Working through antibody variants against a DUF3244 domain-containing protein from Hallella sp.

Target sequence: MDSQTTYLNYKVATSNGQGSRRCPANLAFLPSTWIDETRLYMKWRCNLGTVNIYVTDAVGHVVLRNIANCNFGEVTSWDISFWATNIYTLFIMVGENSYYDTFSYNASHTC
Starting antibody, heavy-chain and light-chain variable domains: VH: QVQLQESGPGLVAPSQSLSITCTVSGFTLTYYIDNWVRQPPGKGLEWLGMITGQDYTLYNSALKSRLSISKDNSKSQVFLKMNSLHTDDTARYYCARILVSALRYWGQGTTVTVSS VL: DIVLTQSPASLSASVGETVTITCRASGNIGGNLAWYQQKQGKSPQLLVYYADDLLDGVPSRFSGSGSGTQYSLKINSLQPDDFGSYYCQHRYKGSTFGGGTKLEIK

Here is the predicted structure of the unmutated complex.
């Protein structure tokens, strides 16, 4: 039951043409990613080894950084309920390639 | 391949304005943050400011009154303007594009000499 | 404004040695620190972002570490290609570069 769910649609940020060789070349290997009012979720669709995940605010300040060793089918999530209302960019770093989407988050509660 | 190329005036007189253009190619990202950095001869790097894909700007506080950064997304260009030039503004000027939190992609830089 | 104090300002070392360059911030920057290498006459090149994340393609003999106000770049087993200048940079509420470290061959 998802209220105010926003799904991310990844785009290539940078490509060196040589990353993601262990998975399909299209973007289907990237996790299904969404937010609600309190959490950011990723459902993993490929075993990518070590994956770096960053979220930055509108001025490039990192507000979330994690390293994931992804198991196909697992869901990873992080608490974002303390984030300010802002525009955020999520980056996934896989080898020499990076992928991103930008999303709005509205803080839903006062105190 | 991602490439950044600065284009500037070379020689400028004191008290005049500097305009430098950065042209970005090979980059498919529609959201980005571009930075300007300069380096006086024989000295270190100095951050000047940045612009985001949403047109937010931040500037070096010591230079803020003289700086303006803008962009033209249709031409993949970012612009630096600096007013009221001094001879101390002689430097190599770089544009650089952020990846996540760091300046991953740099232009080769363009030298600007401020001299009478 | 947060100031980065980088030390040493210069360093002489031989090929095969291990060196450490430090960067001290005047306030907590939460790991928002990067390291760059600059060869004479060239543009800076990113080595490390977010304190300890090595850019893919950078040799594993480079490593970053630190948190809060104290950060380091370590270069194991120096190679001839490693000589040049090194800069730290923070990007927390604006940006500042450290003063640089010139690494010279002994």
């Amino acid at each position: 039951m998802d209220s105010q769910t926003t799904y991310l649609n990844y785009k290539v940020a940078t490509s060196n043409g040589q990353g993601s060789r262990r998975c399909p070349a299209n973007l289907a290997f990237l996790p299904s990613t969404w937010i609600d009012e309190t959490r950011l979720y990723m459902k993993w669709r490929c075993n990518l080894g070590t994956v770096n995940i960053y979220v930055t605010d509108a001025v490039g300040h990192v507000v979330l950084r994690n390293i994931a060793n992804c198991n196909f089918g697992e869901v990873t999530s992080w608490d974002i309920s303390f984030w300010a209302t802002n525009i955020y960019t999520l980056f996934i770093m896989v080898g020499e390639n990076s992928y991103y989407d930008t999303f709005s988050y509205n803080a839903s509660h006062t105190c | 391949q991602v490439q950044l190329q600065e284009s500037g005036p070379g020689l400028v007189a004191p008290s005049q304005s500097l305009s430098i253009t950065c042209t970005v190619s090979g980059f498919t990202l529609t959201y980005y943050i571009d930075n300007w950095v300069r380096q006086p001869p024989g000295k270190g790097l100095e951050w000047l400011g940045m612009i985001t894909g949403q047109d937010y700007t931040l500037y070096n506080s010591a230079l803020k009154s003289r700086l303006s950064i803008s962009k033209d997304n249709s031409k993949s260009q970012v612009f630096l303007k600096m007013n009221s030039l001094h001879t101390d503004d002689t430097a190599r000027y770089y544009c650089a594009r952020i990846l996540v939190s760091a300046l991953r992609y740099w232009g080769q830089g363009t030298t600007v000499t401020v001299s009478s | 404004d947060i100031v980065l104090t980088q030390s040493p300002a210069s360093l002489s070392a031989s090929v095969g040695e291990t060196v450490t360059i430090t960067c001290r911030a005047s306030g907590n920057i939460g790991g928002n620190l990067a390291w760059y290498q600059q060869k004479q006459g060239k543009s800076p090149q990113l080595l490390v972002y977010y304190a300890d994340d090595l850019l893919d393609g950078v040799p594993s003999r480079f490593s970053g570490s630190g948190s809060g106000t104290q950060y380091s770049l370590k270069i194991n087993s120096l190679q001839p290609d490693d000589f040049g200048s090194y800069y730290c940079q923070h990007r927390y509420k604006g940006s500042t570069f450290g003063g640089g470290t010139k690494l010279e061959i002994k």

Every structure and every outcome below is computed, not measured, so whether any of these antibodies really binds is unknown. Residues are numbered straight along each chain as shown, not by an antibody scheme.

The site on the target is mostly β-strand: Val12 to Thr14, Tyr54, Thr56, Arg65, Ile87, Thr89, Phe91, Met93, Ser98, Tyr100 and Thr102. Loops add Ala58 to Val62, plus Gly95 and Glu96. It is therefore largely greasy and aromatic, with one positive charge at Arg65 and one negative at Glu96. In the starting model, the heavy chain covers most of the strands, while the light chain handles Tyr54, Arg65 and the loops.

Each variant is made from the working design, meaning the best one so far, and is compared with it.

1. The first variant carries two heavy-chain changes: phenylalanine 27 to tyrosine in CDR-H1, and valine 100 to leucine in CDR-H3. Phe27 packs against target Thr14, and Val100 sits against Tyr54, Phe91 and Met93. The pair is predicted to impair binding, so the working design stays as it is. Neither new residue is placed with confidence. Leucine's extra bulk may not suit the spot valine fills, but the two changes are not separated.

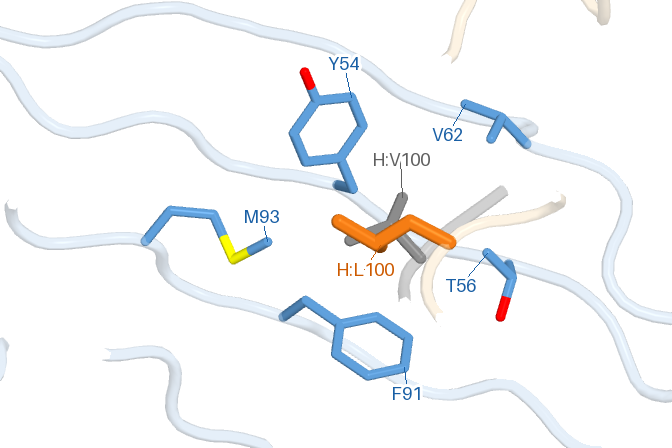
Heavy-chain valine 100 to leucine, with the old side chain in gray, the new one in orange and target residues, including Tyr54, Phe91 and Met93, in blue. Dashes in these pictures mark polar contacts in a single prediction; a bond that most other predictions lack is treated as absent in the text.

2. Next is a single heavy-chain change in CDR-H2, tyrosine 56 to histidine. Tyr56 has no lasting contact with the target in the model. The change is predicted to be tolerated, with no real difference in either direction, and is not carried forward. His56 makes no steady contact either, which fits the flat result.

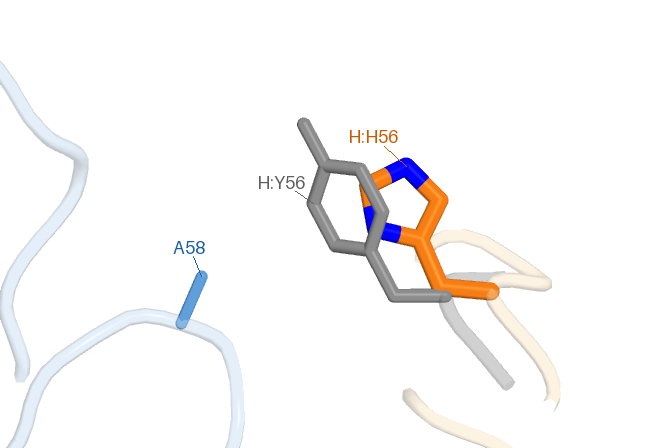
Heavy-chain tyrosine 56 to histidine, shown with target Ala58.

3. This variant pairs heavy-chain threonine 30 to isoleucine, in CDR-H1, with light-chain aspartate 53 to leucine, in CDR-L2. Thr30 hydrogen-bonds to target Tyr100 through both its backbone and its side chain. Asp53 hydrogen-bonds to Tyr54 and forms a salt bridge with Arg65. Together the changes make a poorer predicted binder, and the working design is kept. The new contacts cannot be read with confidence. A likely factor is that leucine has no charge to offer Arg65, though the share of each change is unknown.

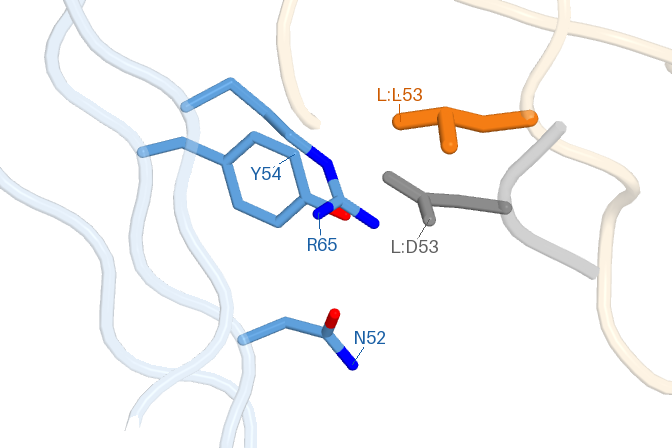
Light-chain aspartate 53 to leucine, shown with target Asn52, Tyr54 and Arg65.

4. Here heavy-chain threonine 30 becomes valine and heavy-chain leucine 99, in CDR-H3, becomes phenylalanine. Thr30 has the Tyr100 hydrogen bonds just described, while Leu99 packs only on Met93. The pair is predicted to improve binding and becomes the new working design. Val30 keeps the backbone hydrogen bond to Tyr100. Phe99 now reaches Thr14, Phe91, Met93 and Ser98, and its larger aromatic surface probably suits this greasy patch. The gain still belongs to the pair, not to either change alone.

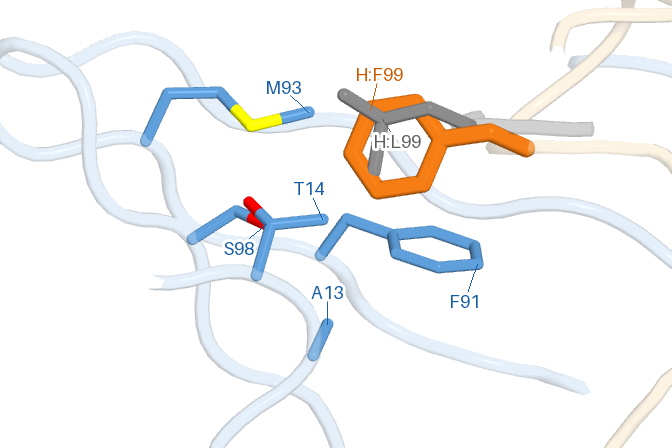
Heavy-chain leucine 99 to phenylalanine, shown with target Ala13, Thr14, Phe91, Met93 and Ser98.

5. Two heavy-chain CDR-H2 changes come together: threonine 52 to serine and leucine 58 to isoleucine. Thr52 only grazes target Ala58, and Leu58 has no steady partner. Predicted affinity is essentially unchanged, so the working design stands. Ser52 still grazes Ala58, while Ile58 picks up packing on Val59. That extra contact brings no visible benefit.

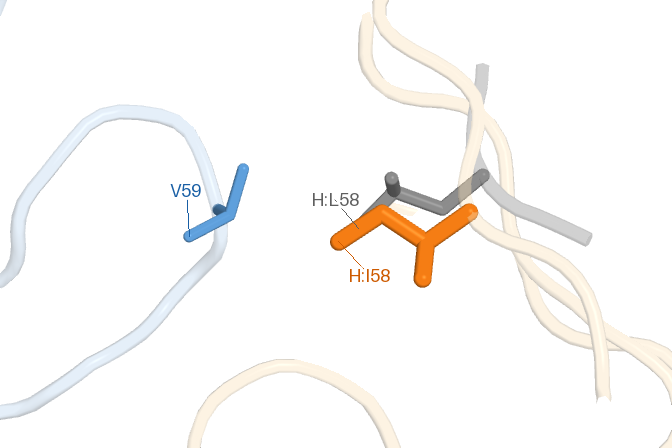
Heavy-chain leucine 58 to isoleucine, shown with target Val59.

6. On the light chain, aspartate 56 in CDR-L2 becomes leucine and tyrosine 92 in CDR-L3 becomes threonine. Asp56 lies against target Glu96, and Tyr92 packs on His61. The two changes are predicted to be harmless but no better, and neither is kept. Leu56 still packs on Glu96, whereas the smaller Thr92 makes only passing contact with Val59 and His61. The model seems not to depend on Tyr92's packing.

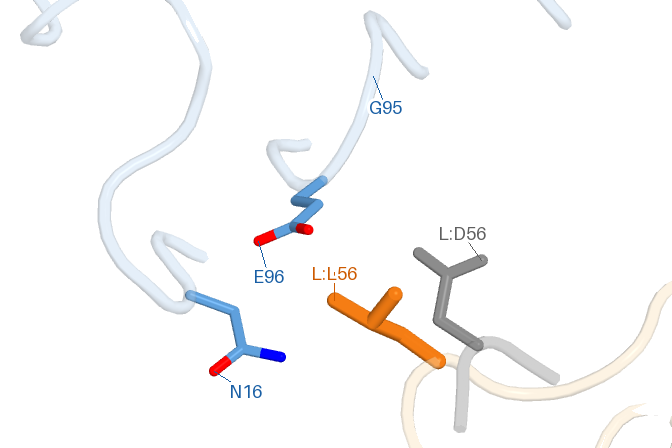
Light-chain aspartate 56 to leucine, shown with target Asn16, Gly95 and Glu96.

7. Light-chain isoleucine 29, in CDR-L1, changes to proline. The isoleucine makes only light contact with target His61. This variant is expected to leave affinity about where it was, and the working design does not change. Pro29 has no steady contact. Around it, light-chain Asn32 and Tyr92 lose their contacts with His61, while the backbone of light-chain Lys93 gains a hydrogen bond to it. These shifts may simply offset one another.

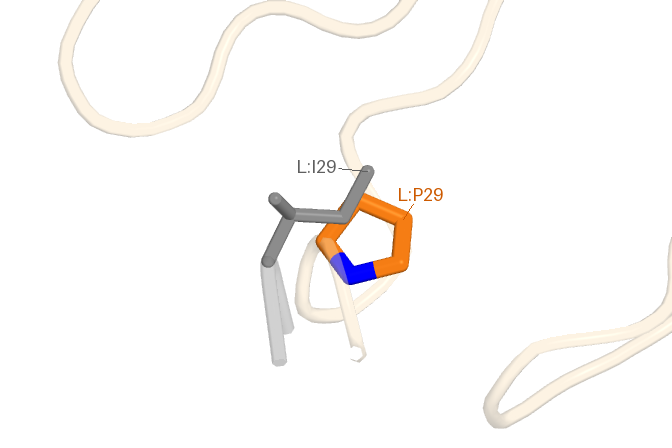
Light-chain isoleucine 29 to proline, with no target residue close enough to be drawn.

8. Two neighbors in CDR-H3 change on the heavy chain: isoleucine 98 to leucine and phenylalanine 99 to tyrosine. Ile98 lightly touches target Gly60, and Phe99 packs on Thr14, Phe91, Met93 and Ser98. The result is a predicted binder on a par with the working design, which is retained. Leu98 behaves like Ile98. Tyr99 keeps Thr14 and Met93, loses Phe91 and hydrogen-bonds to Ser98. Tyrosine's ring and polar group probably make up for the lost packing.

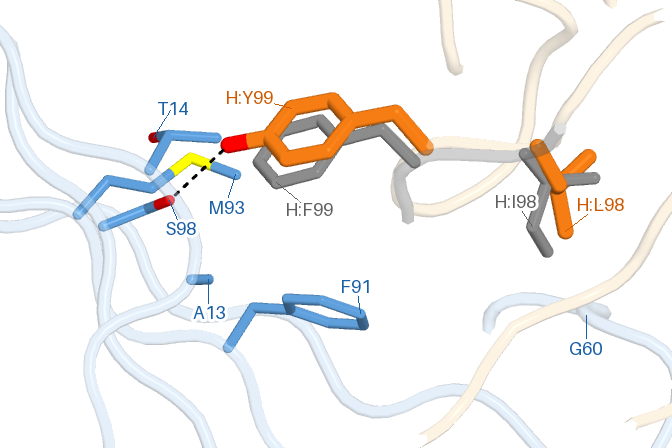
Heavy-chain phenylalanine 99 to tyrosine and isoleucine 98 to leucine, shown with target residues including Thr14, Gly60, Phe91, Met93 and Ser98.

9. This variant joins heavy-chain isoleucine 98 to glutamate, in CDR-H3, with light-chain tyrosine 50 to phenylalanine, in CDR-L2. Ile98 grazes target Gly60; Tyr50 packs on Val62 and Arg65. The combination is predicted to be harmful, and the working design is kept. Both new residues hold the old contacts, but light-chain Asp53 loses its packing on Tyr54 and light-chain Asn32 its hydrogen bond to His61. Placing a charge where a greasy side chain sat may be the cost, though the pair leaves this open.

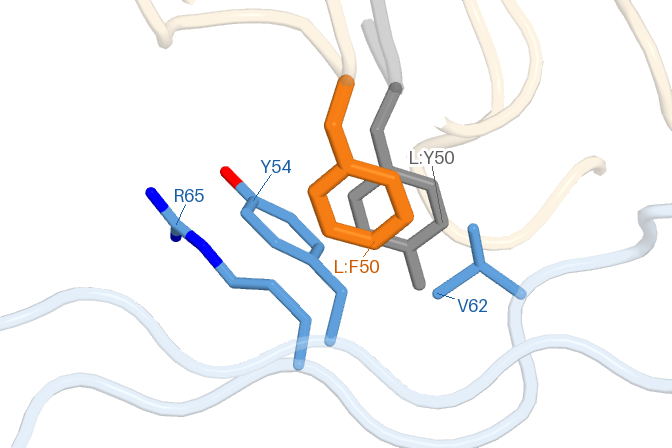
Light-chain tyrosine 50 to phenylalanine, shown with target Tyr54, Val62 and Arg65.

10. Heavy-chain leucine 29, in CDR-H1, changes to methionine. Leu29 packs on target Ala13 and Tyr100. The change is predicted to be advantageous and joins the working design. Met29 keeps both partners and adds Phe91, while heavy-chain Phe99 gives up Ser98. Because this is a single change, the predicted gain is its own. The likely reason is methionine's longer, flexible, greasy side chain.

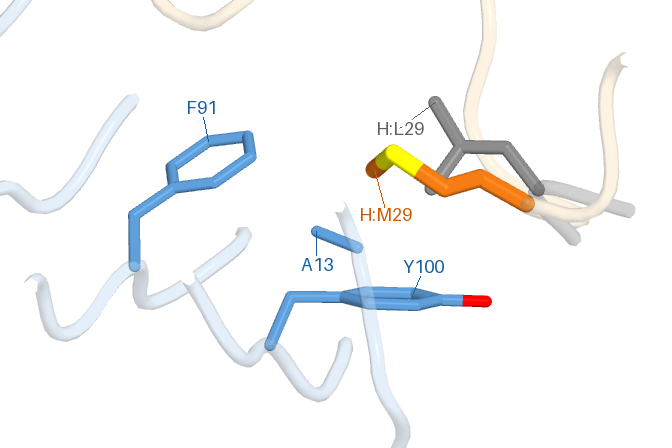
Heavy-chain leucine 29 to methionine, shown with target Ala13, Phe91 and Tyr100.

11. Heavy-chain isoleucine 33, in CDR-H1, becomes aspartate, and light-chain aspartate 56, in CDR-L2, becomes tyrosine. Ile33 packs on target Val59, while Asp56 only brushes Gly95 and Glu96. This pair is predicted to be badly damaging, and the working design is untouched. Neither new residue is placed reliably. A charged side chain facing greasy Val59 is a plausible culprit, but Tyr56 cannot be ruled out.

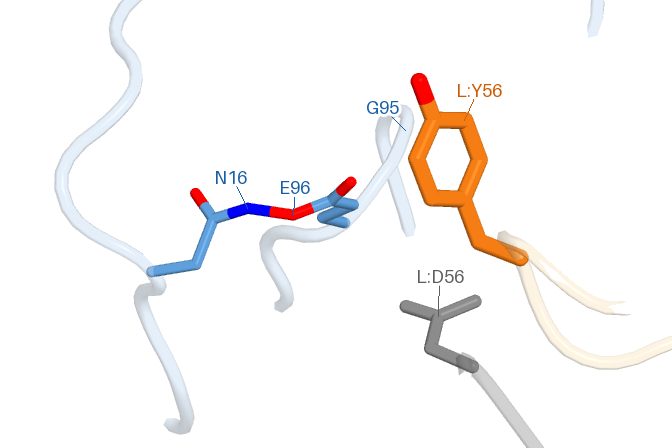
Light-chain aspartate 56 to tyrosine, shown with target Asn16, Gly95 and Glu96.

12. Light-chain tyrosine 50 is changed again, this time to tryptophan and on its own. The tyrosine packs on target Val62 and Arg65. The change is predicted to be tolerated without gain, so tyrosine stays. Trp50 keeps both contacts and adds Tyr54, as its larger ring system might allow. More contact does not mean a better prediction here.

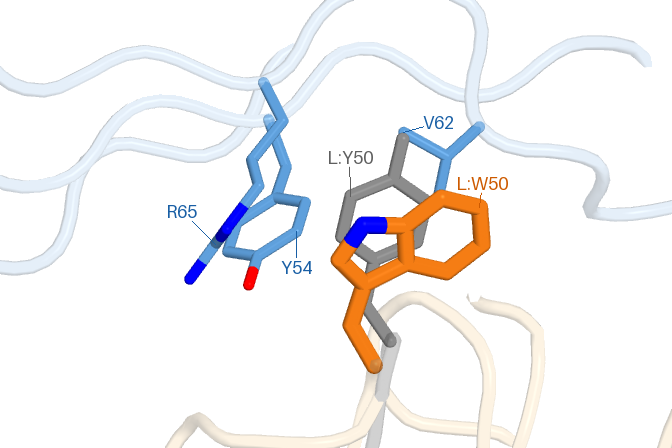
Light-chain tyrosine 50 to tryptophan, shown with target Tyr54, Val62 and Arg65.

13. Heavy-chain tyrosine 31, in CDR-H1, changes to methionine. In the current model the tyrosine only skims target Ala58, Thr89 and Thr102. No meaningful change in binding is predicted, and the working design keeps its tyrosine. Met31 packs on Ile87 and Thr102 instead, so a long, greasy side chain appears to be an acceptable substitute.

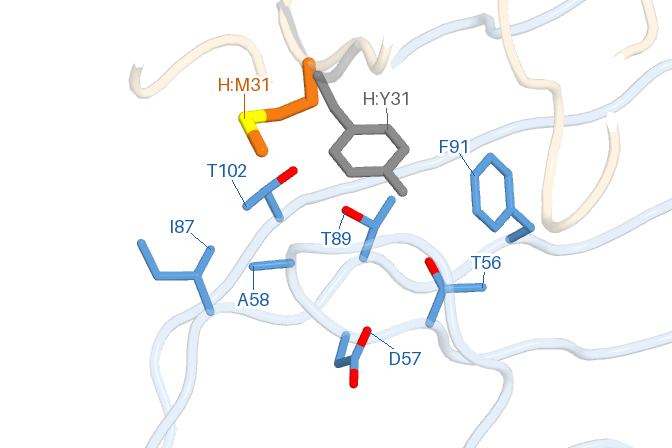
Heavy-chain tyrosine 31 to methionine, shown with target residues including Ala58, Ile87, Thr89 and Thr102.

14. Light-chain glycine 31, in CDR-L1, changes to lysine. The glycine has no steady contact with the target. The variant is a better predicted binder and becomes the working design. Yet Lys31 makes no steady contact either. The one gain is elsewhere, where heavy-chain Gln54 packs on Ile87. The contacts do not explain the improvement.

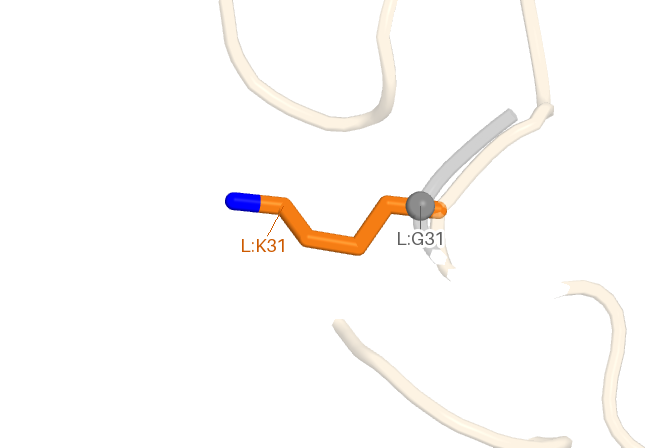
Light-chain glycine 31 to lysine, with no target residue close enough to be drawn.

15. Two heavy-chain residues become leucine: tyrosine 31 in CDR-H1 and phenylalanine 99 in CDR-H3. Tyr31 now packs on target Ala58 and hydrogen-bonds to its backbone; Phe99 packs on Thr14, Phe91 and Met93. The pair is expected to reduce affinity sharply, and both aromatics stay. Leu31 packs only on Thr102, and Leu99 loses Met93. The backbone hydrogen bond from heavy-chain Val30 to Tyr100 also disappears. Losing two aromatic side chains at once probably hurts, but their shares are unknown.

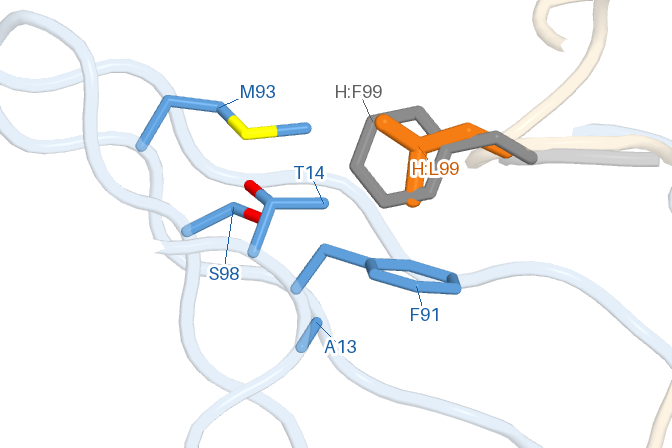
Heavy-chain phenylalanine 99 to leucine, shown with target Ala13, Thr14, Phe91, Met93 and Ser98.

16. Heavy-chain tyrosine 31 now changes alone, to aspartate. It starts from the same packing and hydrogen bond at target Ala58. Binding is predicted to be impaired, and the change is dropped. Asp31 finds no steady contact, Val30 again loses its backbone hydrogen bond to Tyr100, and Phe99 loses Phe91. A short, charged side chain is probably a poor stand-in for a large aromatic one here.

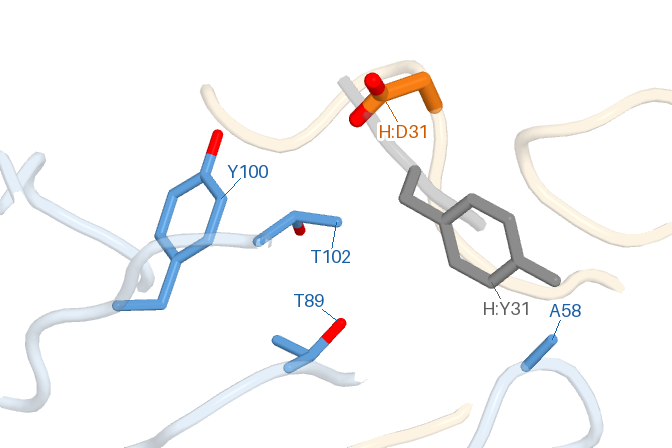
Heavy-chain tyrosine 31 to aspartate, shown with target Ala58, Thr89, Tyr100 and Thr102.

17. Light-chain arginine 91, in CDR-L3, changes to tyrosine. Its side chain hydrogen-bonds to the backbone of target Val59, and its own backbone hydrogen-bonds to His61. The change is predicted to be severely damaging, so arginine remains. Tyr91 merely skims Gly60 and His61, and heavy-chain Thr52 loses its packing on Val59. New contacts from light-chain Asn32 and Tyr92 do not compensate. Loss of arginine's hydrogen bonding is the likely reason.

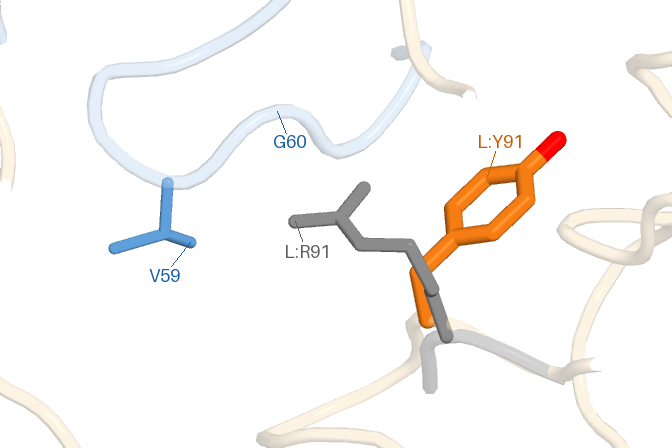
Light-chain arginine 91 to tyrosine, shown with target Val59 and Gly60.

The best design overall is therefore the one reached with lysine 31. It differs from the start by heavy-chain methionine 29, valine 30 and phenylalanine 99, and light-chain lysine 31. It is predicted to bind far better than the start, with moderate confidence in the modelled interface.

Final antibody, heavy-chain and light-chain variable domains: VH: QVQLQESGPGLVAPSQSLSITCTVSGFTMVYYIDNWVRQPPGKGLEWLGMITGQDYTLYNSALKSRLSISKDNSKSQVFLKMNSLHTDDTARYYCARIFVSALRYWGQGTTVTVSS VL: DIVLTQSPASLSASVGETVTITCRASGNIGKNLAWYQQKQGKSPQLLVYYADDLLDGVPSRFSGSGSGTQYSLKINSLQPDDFGSYYCQHRYKGSTFGGGTKLEIK

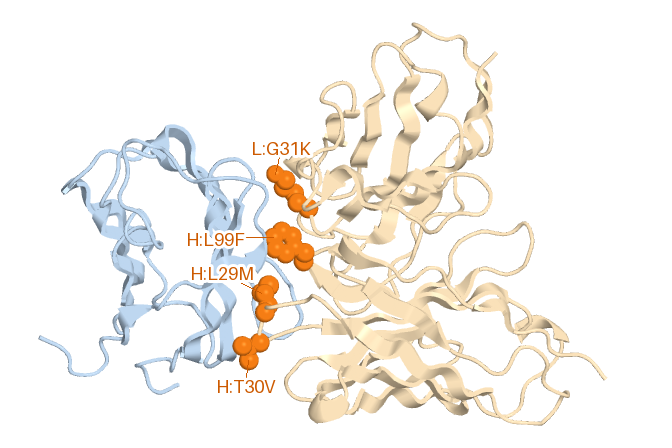
The whole final complex, with the target in pale blue, the binder in pale orange and the side chains that differ from the start as orange spheres.

What does this target want from a binder? Over its strands, the predictions favor greasy and aromatic heavy-chain side chains. Methionine at 29 has the clearest support, having been tested alone. At 99, phenylalanine or tyrosine looks suitable and leucine weaker, though 99 never changed by itself. Valine at 30 came in with phenylalanine 99, so its own value is unsettled. Position 31 accepts tyrosine or methionine but not aspartate. Valine at 100 and isoleucine at 33 are sensible to keep, on evidence from paired changes.

On the light chain, arginine 91 carries the most weight, and its replacement by tyrosine is the costliest single change. Aspartate 53 is worth keeping as the partner for Arg65, again on paired evidence. Position 50 takes tyrosine or tryptophan. Lysine 31 is favored for reasons the model does not show.

The predictions advise against acidic side chains at heavy-chain 31 and, less certainly, at 33 and 98. Heavy-chain 56 and light-chain 29 tolerated the changes tried, so they look like poor places to seek large gains.